A valine on an exposed strand sits at the heart of this site, offering its backbone for hydrogen bonds and its side chain for nonpolar contact. It belongs to the target, an OmpR/PhoB-type domain-containing protein from Campylobacteraceae.

Target sequence: MNRFRNLNLMLVTNEKKLISKAKHSSSNFKNLYIQNSDDFISAYLNSNVAIDAVVLDLDDDEKIDLSAILYIHPNQQFIFLASKRQIYVDFLDKFRGGKSAVLFKPIKFSAILDNLTLMLKNKDKKSENLINLNDKISINLEKEKIYENGKEIFLTPMMHKLMLLLCANLDSLVTFEMIESSVYESVPNSRIVVQNLVGNLKRKFSLDIKSIYAKGYMLQSFQSQ

Starting minibinder, 63 residues: MIRTILETDDFTITHSPDSGYMLRDNKTGFTLQIPPDAAEELSSADDPDAAGDRYLLRLRRRR

The predicted pose of the binder on its target:
Amino acid sequence: MNRFRNLNLMLVTNEKKLISKAKHSSSNFKNLYIQNSDDFISAYLNSNVAIDAVVLDLDDDEKIDLSAILYIHPNQQFIFLASKRQIYVDFLDKFRGGKSAVLFKPIKFSAILDNLTLMLKNKDKKSENLINLNDKISINLEKEKIYENGKEIFLTPMMHKLMLLLCANLDSLVTFEMIESSVYESVPNSRIVVQNLVGNLKRKFSLDIKSIYAKGYMLQSFQSQ
Amino acid sequence: MIRTILETDDFTITHSPDSGYMLRDNKTGFTLQIPPDAAEELSSADDPDAAGDRYLLRLRRRR
């Protein structure tokens, strides 16, 4: 019923029946954005909220390029809609190994909801008390505690808030605006203040924090390979 | 209602009346709608992980 109440969904299709069903169900979502293939990338990149899933109708634009989205959100979840054989070949070549689902037309909107439910179940299977940021640093987000080599450490209030914000949005863009509102109670006089705080955190703990030009930062998940 | 038909370390198959059968590669998260006869073949295989690997490989090499 409201199982998607915290989910921001972007729907990219020209199919009027799907659009109508989505609008009828809009109260099921935190936000529902309906876009056409010509402008959804711009809308996505300019969004100030995290888009939890993008439902993308591949039949509307066979030359779609998702590289800009995947640059800032490498783990962005997609649900691709397609006619069978054409999308099968082109999609697999372009989008191998991503977190995505492929549905073949004809598609009921309820099939999209089923796949959103599956995505939420898979996120819930990652039950953890502790998130590893590198070989030495880990965090318990629920208790808001940071550990270095298994021993709890304490940061300045601002660094603590920044660390929690980045970890709560692991592998996702954290904008300057999010940092300003969550870490500072008022907008700093200069963006350099934010840059210095992030830089200090990165250097102090050797964190894998990527700078996203003109937008903000992303703490990338630690994967021992 | 979504029901789990098969769950191994590498693959998961689910079914629902609206989305049919979905095959998920658990390592990557890639999920694909598959026909009922493919779902039966994979779920009844002696080695479902090997069968799933072959199925996904076949799909990628159809060109």
């Amino acid at each position: 019923m409201n199982r998607f109440r915290n989910l921001n969904l972007m729907l990219v299709t020209n199919e009027k029946k799907l659009i109508s069903k989505a609008k009828h169900s809009s109260s099921n979502f935190k936000n529902l954005y309906i876009q056409n293939s010509d402008d959804f990338i711009s809308a996505y990149l300019n969004s100030n909220v995290a888009i939890d899933a993008v439902v993308l109708d591949l039949d509307d634009d066979e030359k779609i390029d998702l590289s800009a989205i995947l640059y800032i959100h490498p783990n962005q979840q997609f649900i691709f809609l397609a006619s069978k054989r054409q999308i099968y070949v082109d999609f697999l070549d372009k989008f191998r190994g991503g977190k995505s689902a492929v549905l073949f037309k004809p598609i009921k909107f309820s099939a999209i909801l089923d796949n959103l439910t599956l995505m939420l179940k898979n996120k819930d299977k990652k039950s953890e008390n502790l998130i590893n940021l590198n070989d030495k640093i880990s965090i318990n987000l629920e208790k808001e505690k940071i550990y270095e080599n298994g021993k709890e450490i304490f940061l300045t209030p601002m660094m603590h808030k920044l660390m929690l914000l980045l970890c709560a949005n692991l592998d996702s863009l954290v904008t300057f605006e999010m940092i300003e509102s969550s870490v500072y109670e008022s907008v700093p006089n200069s963006r350099i203040v934010v840059q210095n705080l992030v830089g200090n955190l990165k250097r102090k703990f050797s964190l894998d924090i990527k700078s996203i030009y003109a937008k903000g930062y992303m703490l990338q998940s630690f994967q021992s390979q | 209602m979504i029901r789990t038909i098969l769950e191994t370390d590498d693959f998961t198959i689910t079914h629902s009346p609206d989305s049919g059968y979905m095959l998920r590669d658990n390592k990557t998260g890639f999920t694909l709608q598959i026909p009922p006869d493919a779902a039966e073949e994979l779920s009844s295989a002696d080695d479902p992980d090997a069968a799933g690997d072959r199925y996904l490989l076949r799909l990628r090499r159809r060109r």

All structures and outcomes here come from computational prediction, and none was measured.

That valine is V102. In the starting model, the binder's fourth strand pairs with target S100 and V102. Binder loop residues I2, S16, D18 and S19 meet the target helix around D114, while the binder's second helix and tail reach target Y88, V89 and L92. Each mutant is compared with the parent, the best design so far, and its swaps are kept only if it scores above that parent.

Q: What does R24L+F30S+T31Q do to the starting binder?

A: It is predicted to impair binding. F30 had rested against target L92 and V102, T31 had paired with the target strand, and R24 only grazed target N122. The mutant cannot be placed reliably. Losing the phenyl ring's nonpolar contact is a plausible cause, but the three swaps cannot be separated.

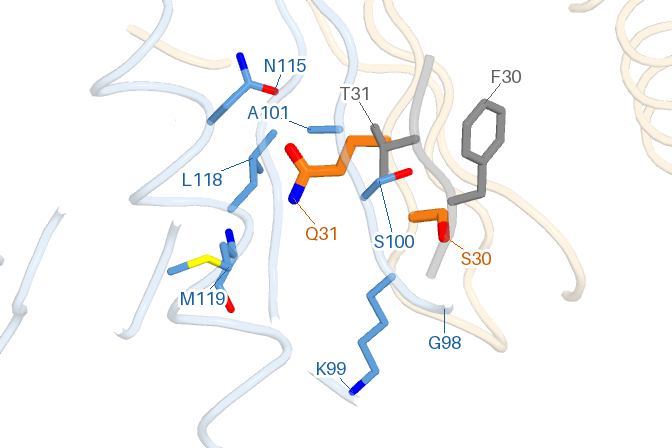
T31Q and F30S near target S100, A101 and N115, with old side chains in gray, new ones in orange and target residues in blue. Only one of the repeated predictions is pictured each time, with dashes for its possible hydrogen bonds; the discussion ignores those that don't recur across predictions.

Q: How does I2V+S19D fare?

A: It scores far below the parent. I2 had lain against target D114, T117 and L118, and S19 against target A111, but the mutant has no dependable bound model. Valine shortens the reach to this helix, and aspartate brings negative charge near target D114, so either could be responsible.

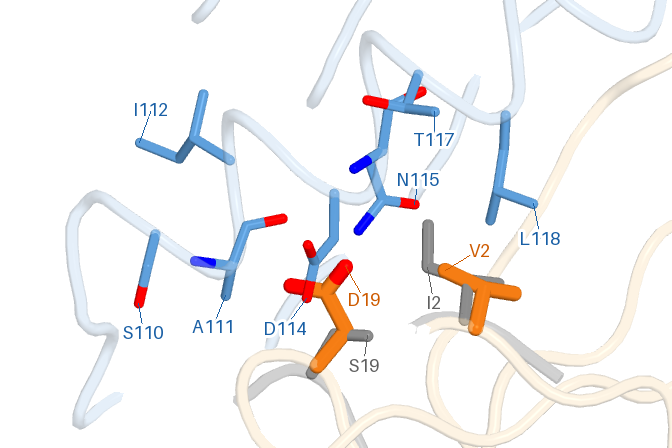
I2V and S19D laid onto the earlier pose, beside target A111, D114, T117 and L118.

Q: What is the effect of D18H?

A: Predicted binding is about unchanged, so the parent stays. D18 forms a salt bridge with target K108 but sits near the like charge of target D114. Histidine keeps the hydrogen bond to target S110, gives up the salt bridge and touches D114. The lost attraction and the relieved repulsion may roughly cancel.

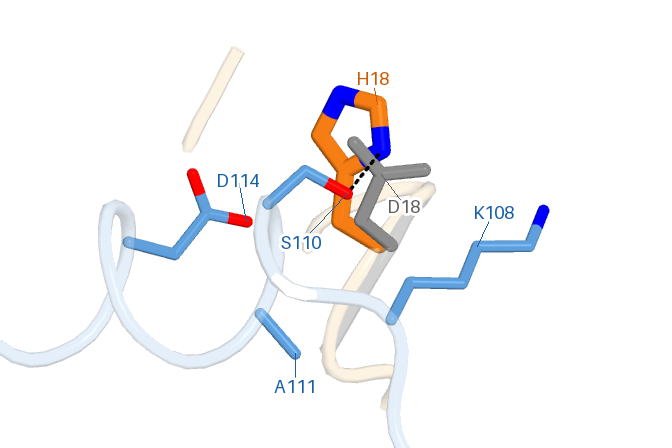
D18H among target K108, S110, A111 and D114.

Q: How does L32E+Q33H, in the fourth strand, compare?

A: The calculation disfavors it. L32 had nestled against target V102 and F104, while Q33 touched target L103 and hydrogen-bonded to the backbones of V102 and F104. The mutant's placement is uncertain. A carboxylate probably suits this nonpolar patch poorly, and histidine may not reproduce glutamine's hydrogen bond.

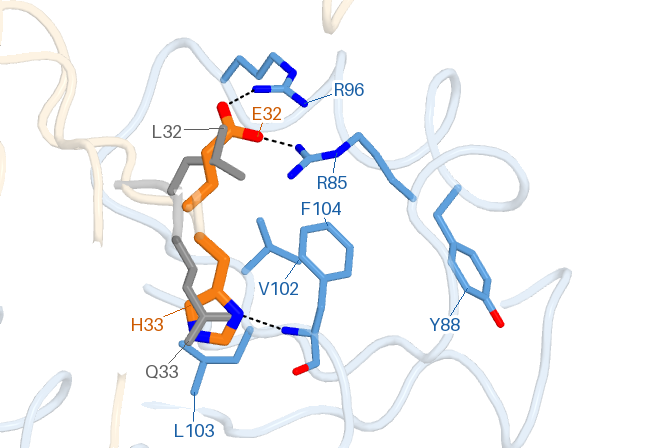
L32E and Q33H with target Y88, V102, L103 and F104.

Q: What happens with T31S, in the same strand?

A: It is predicted to boost binding and joins the parent. Serine keeps threonine's backbone hydrogen bonds to target S100 and V102 and its contact with A101. Next door, binder L32 gains contact with target Y88. Dropping a methyl group may let the strand settle differently, though the contacts at position 31 do not themselves explain the gain.

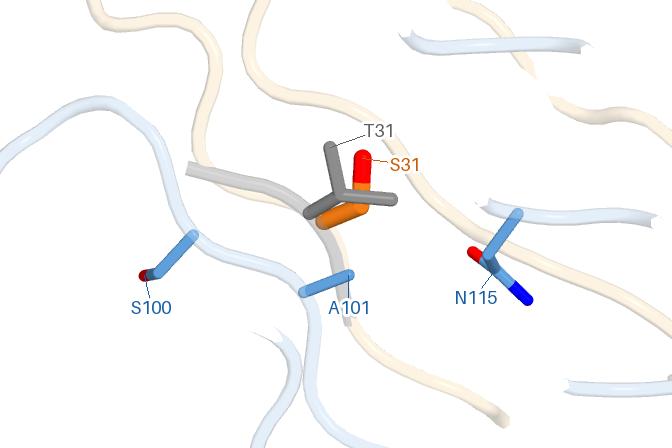
T31S beside target S100, A101 and N115.

Q: Where does D18Y+T28H+I34Q land?

A: It scores below the parent. Tyrosine lies against target S110, A111 and D114 but loses the K108 salt bridge and the S110 hydrogen bond. Binder position 28 still only brushes the target, and position 34 makes no lasting contact. Binder G29 gains a backbone hydrogen bond to target S100, while F30 leaves target V102. No single swap can be blamed.

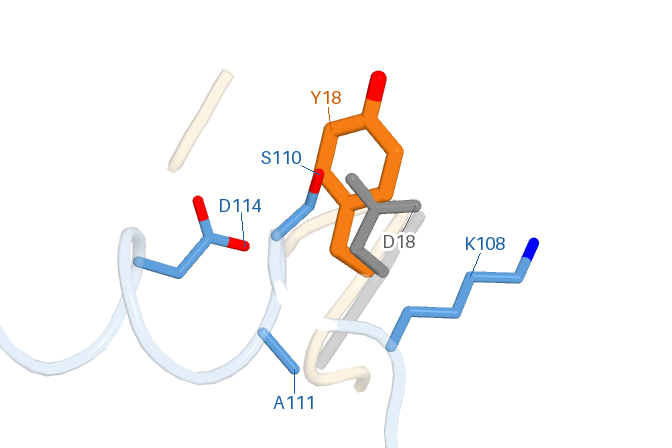
D18Y among target K108, S110, A111 and D114.

Q: What does I2V+I34L+P35N do?

A: It is predicted to diminish binding sharply, and no trustworthy complex emerges. Of these loop residues, only I2 had steady target contacts, with D114, T117 and L118. That casts suspicion on valine again, although replacing a rigid proline could also loosen the loop after the pairing strand.

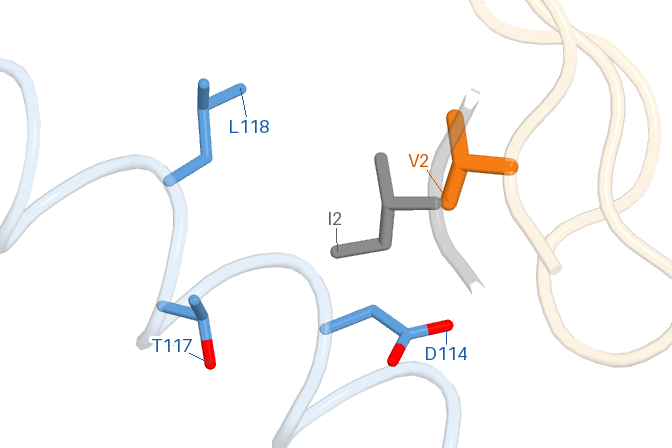
I2V beside target D114, T117 and L118.

Q: How does I2V+T28S+L59M fare?

A: This mutant is disfavored by the calculation. V2 loses the steady contacts that isoleucine made with the target helix. Position 28 remains peripheral, and M59 meets target R85 and Y88 more fully than leucine did. Binder R60 also ends up near the like charge of target R96. Every mutant carrying I2V has fallen behind, suggesting that isoleucine's extra carbon matters, though none isolates it.

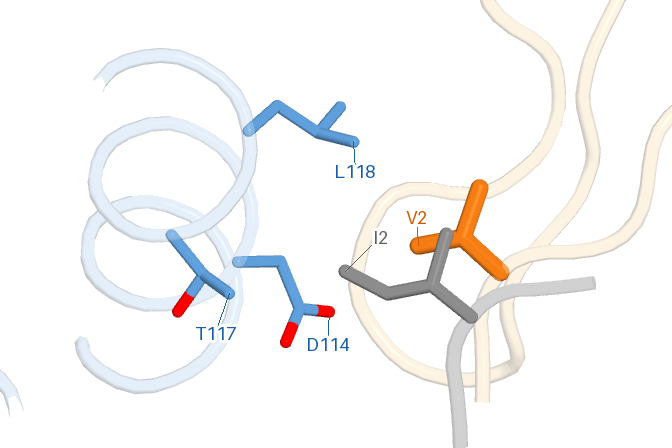
I2V with target D114, T117 and L118.

Q: What is the effect of L32I+I34V?

A: It scores above the parent, and both swaps are kept. I32 touches target Y88, V102 and F104, just as leucine did. V34 now grazes target R85, and binder F30 loses contact with target L92. These contacts offer little explanation. Isoleucine's preference for strands may help, but the credit cannot be divided.

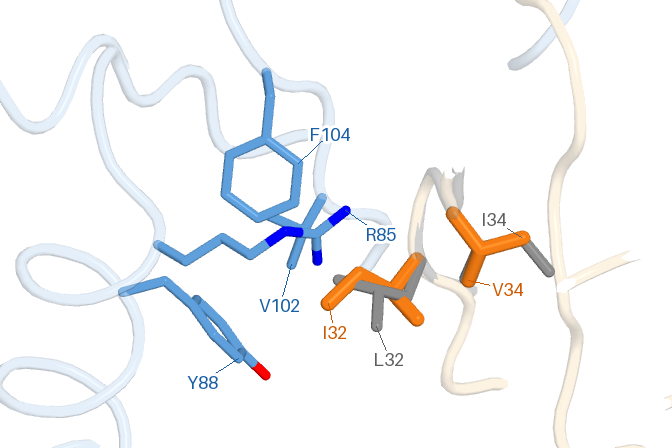
L32I and I34V near target R85, Y88, V102 and F104, with the old binder laid onto the new pose.

Q: What happens with D9N+G29N+Q33F?

A: Predicted binding falls steeply, leaving no reliable placement. D9 had no steady contact and G29 only skimmed target S100, whereas Q33 engaged target R85, V102, L103 and F104. Phenylalanine's side chain cannot hydrogen-bond to the F104 backbone, making Q33F the likeliest cause, although losing glycine's flexibility may also count.

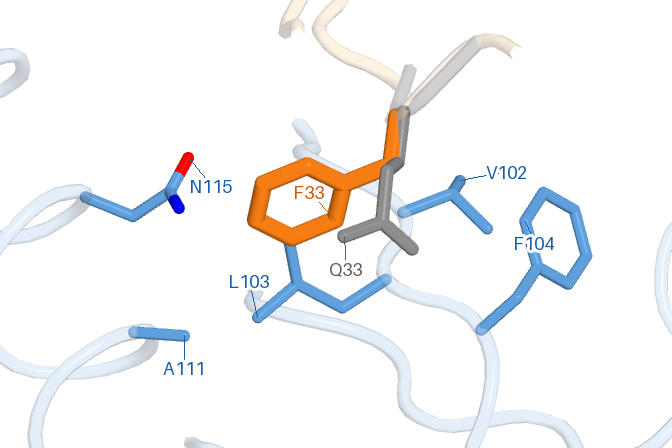
Q33F laid onto the earlier pose, near target V102, L103 and F104.

Q: How does D18H+D53A+L59F compare?

A: It is predicted to improve binding and becomes the parent. The binder shifts, and H18 trades aspartate's bonds to target K108 and S110 for hydrogen bonds to D114, while lying against S110 and A111. F59 leans on target R85, which leucine hardly reached, and position 53 has no steady contact either way.

Binder T14 gains target L118, and S19 gains a backbone hydrogen bond to D114. Binder S16 now touches D114 without its hydrogen bond, I2 loses D114, and I32 loses target Y88. Since D18H alone was neutral earlier, the gain may depend on its companions or on the changed parent.

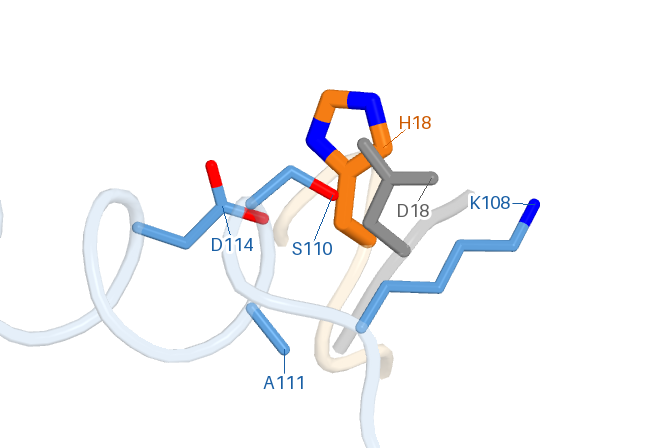
D18H with target K108, S110, A111 and D114.

Q: Where does F30T+V34I land?

A: The calculation favors it, so both swaps carry forward, restoring the original I34. T30 gives up phenylalanine's contact with target V102 and only brushes Y88 and S100, while position 34 has no steady contact. Elsewhere, binder S31 gains target A101, and F59 gains target Y88 and a backbone hydrogen bond to R85. Binder I32 loses target F104, and R61 loses its salt bridge to target D90. A smaller, strand-friendly residue at position 30 may allow better seating overall.

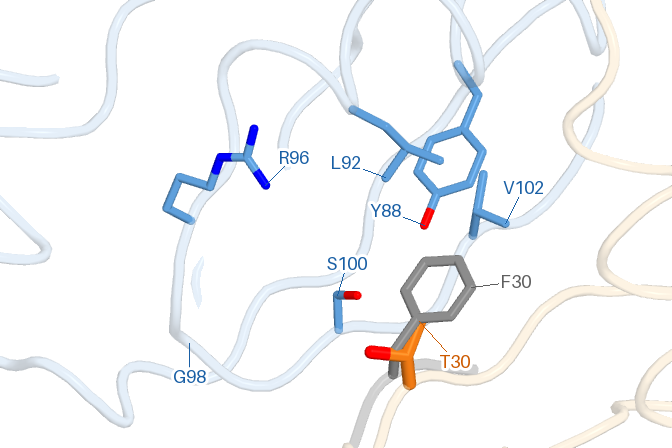
F30T near target Y88, L92, S100 and V102.

Q: What does E7D+I32R do?

A: It scores far below the parent, with no credible bound arrangement. E7 had only a glancing contact with target K125, but I32 sat against target V102. As with glutamate earlier, a charge at position 32 probably clashes with this nonpolar surface, though neither swap was tried alone.

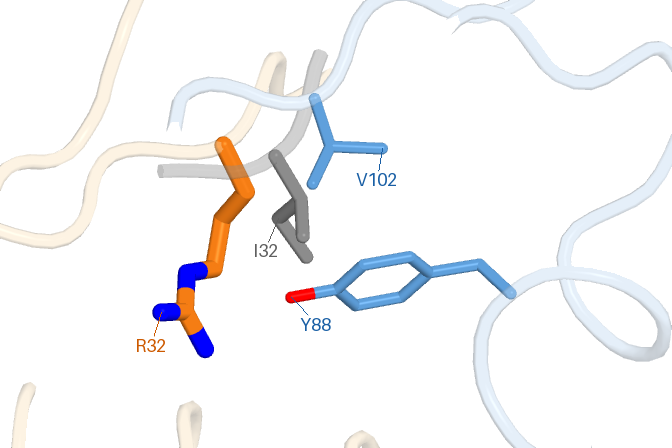
I32R beside target Y88 and V102.

Q: What is the effect of P17H?

A: It is predicted to impair binding severely. Proline scarcely touched target D114, and histidine makes no steady contact. Around it, binder T14 loses target L118, H18 loses its backbone hydrogen bond to target D114, and S16 exchanges close contact with D114 for a hydrogen bond. New contacts from binder H18 to target S110 and from F59 to target V89 do not compensate. Proline probably holds this loop in a shape that fits the helix.

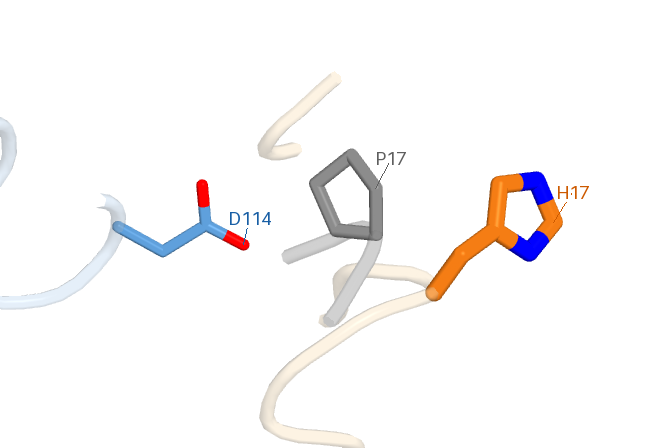
P17H beside target D114.

Q: How does R24D+R60W fare?

A: It is predicted to diminish binding. W60 covers target Y88 and V89 as well as L92, which arginine already touched, and binder F59 also gains V89. D24 loses a faint contact with target N122. The added contacts do not explain the decline. Reversing a charge in the binder's third strand may be costly, or tryptophan may fit awkwardly.

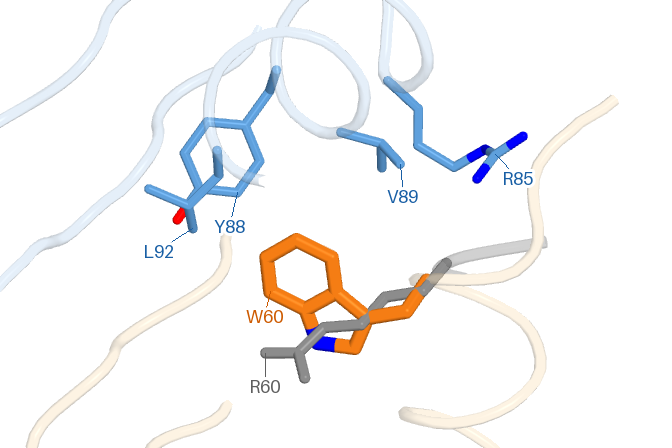
R60W near target R85, Y88, V89 and L92.

Q: What happens with S19D+S31I+Q33V?

A: The calculation strongly disfavors it and cannot settle on a complex. S19 had touched target A111 and hydrogen-bonded to D114 and N115, while S31 and Q33 paired with the target strand. Each swap is suspect: aspartate may repel D114, isoleucine adds bulk where serine outscored threonine, and valine lacks glutamine's amide.

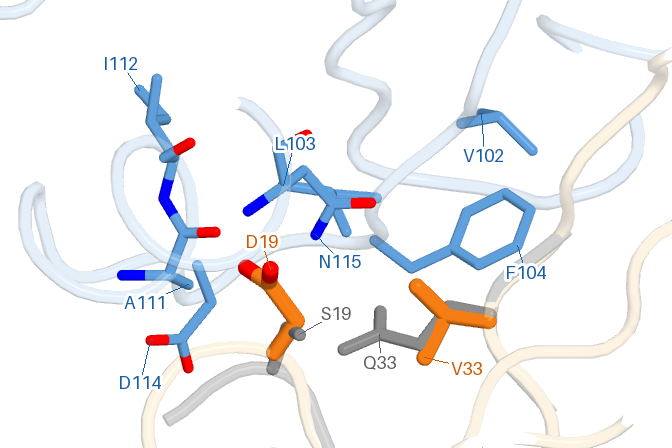
S19D and Q33V laid onto the earlier pose, near target V102, F104, D114 and N115.

The best design overall is the parent reached with F30T+V34I. It differs from the start by D18H+F30T+T31S+L32I+D53A+L59F, scores far above it, and has a confidently predicted interface.

Final sequence: MIRTILETDDFTITHSPHSGYMLRDNKTGTSIQIPPDAAEELSSADDPDAAGARYLLRFRRRR

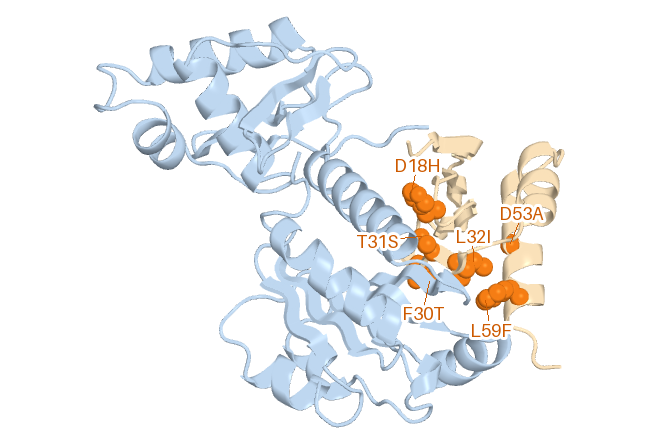
The whole final complex, with the target in pale blue, the binder in pale orange and side chains that differ from the start as orange spheres.

For this target, the predictions favor a binder strand paired with the backbone of S100 and V102. Along that strand, they prefer a small serine at position 31, a nonpolar residue such as isoleucine at 32, and glutamine at 33 to reach the backbone of target F104. Binder M22 adds nonpolar contact with target L103, and position 30 need not be aromatic. Only T31S improves the prediction as a lone swap, so the other gains belong to combinations.

Against the target helix around D114, the favored binder has I2 and T14 meeting target L118, and a loop in which P17 appears to position S16, H18 and S19. On the other flank, binder F59 lies against target R85, Y88 and F104, R60 meets target L92, and R62 forms a salt bridge with target D90.

The predictions argue most directly against replacing P17 with histidine. From combined swaps, they also caution against a charge at binder position 32, aspartate at 19, shortening I2 and replacing Q33. Extra contact, as with tryptophan at 60, is no guarantee of better predicted binding.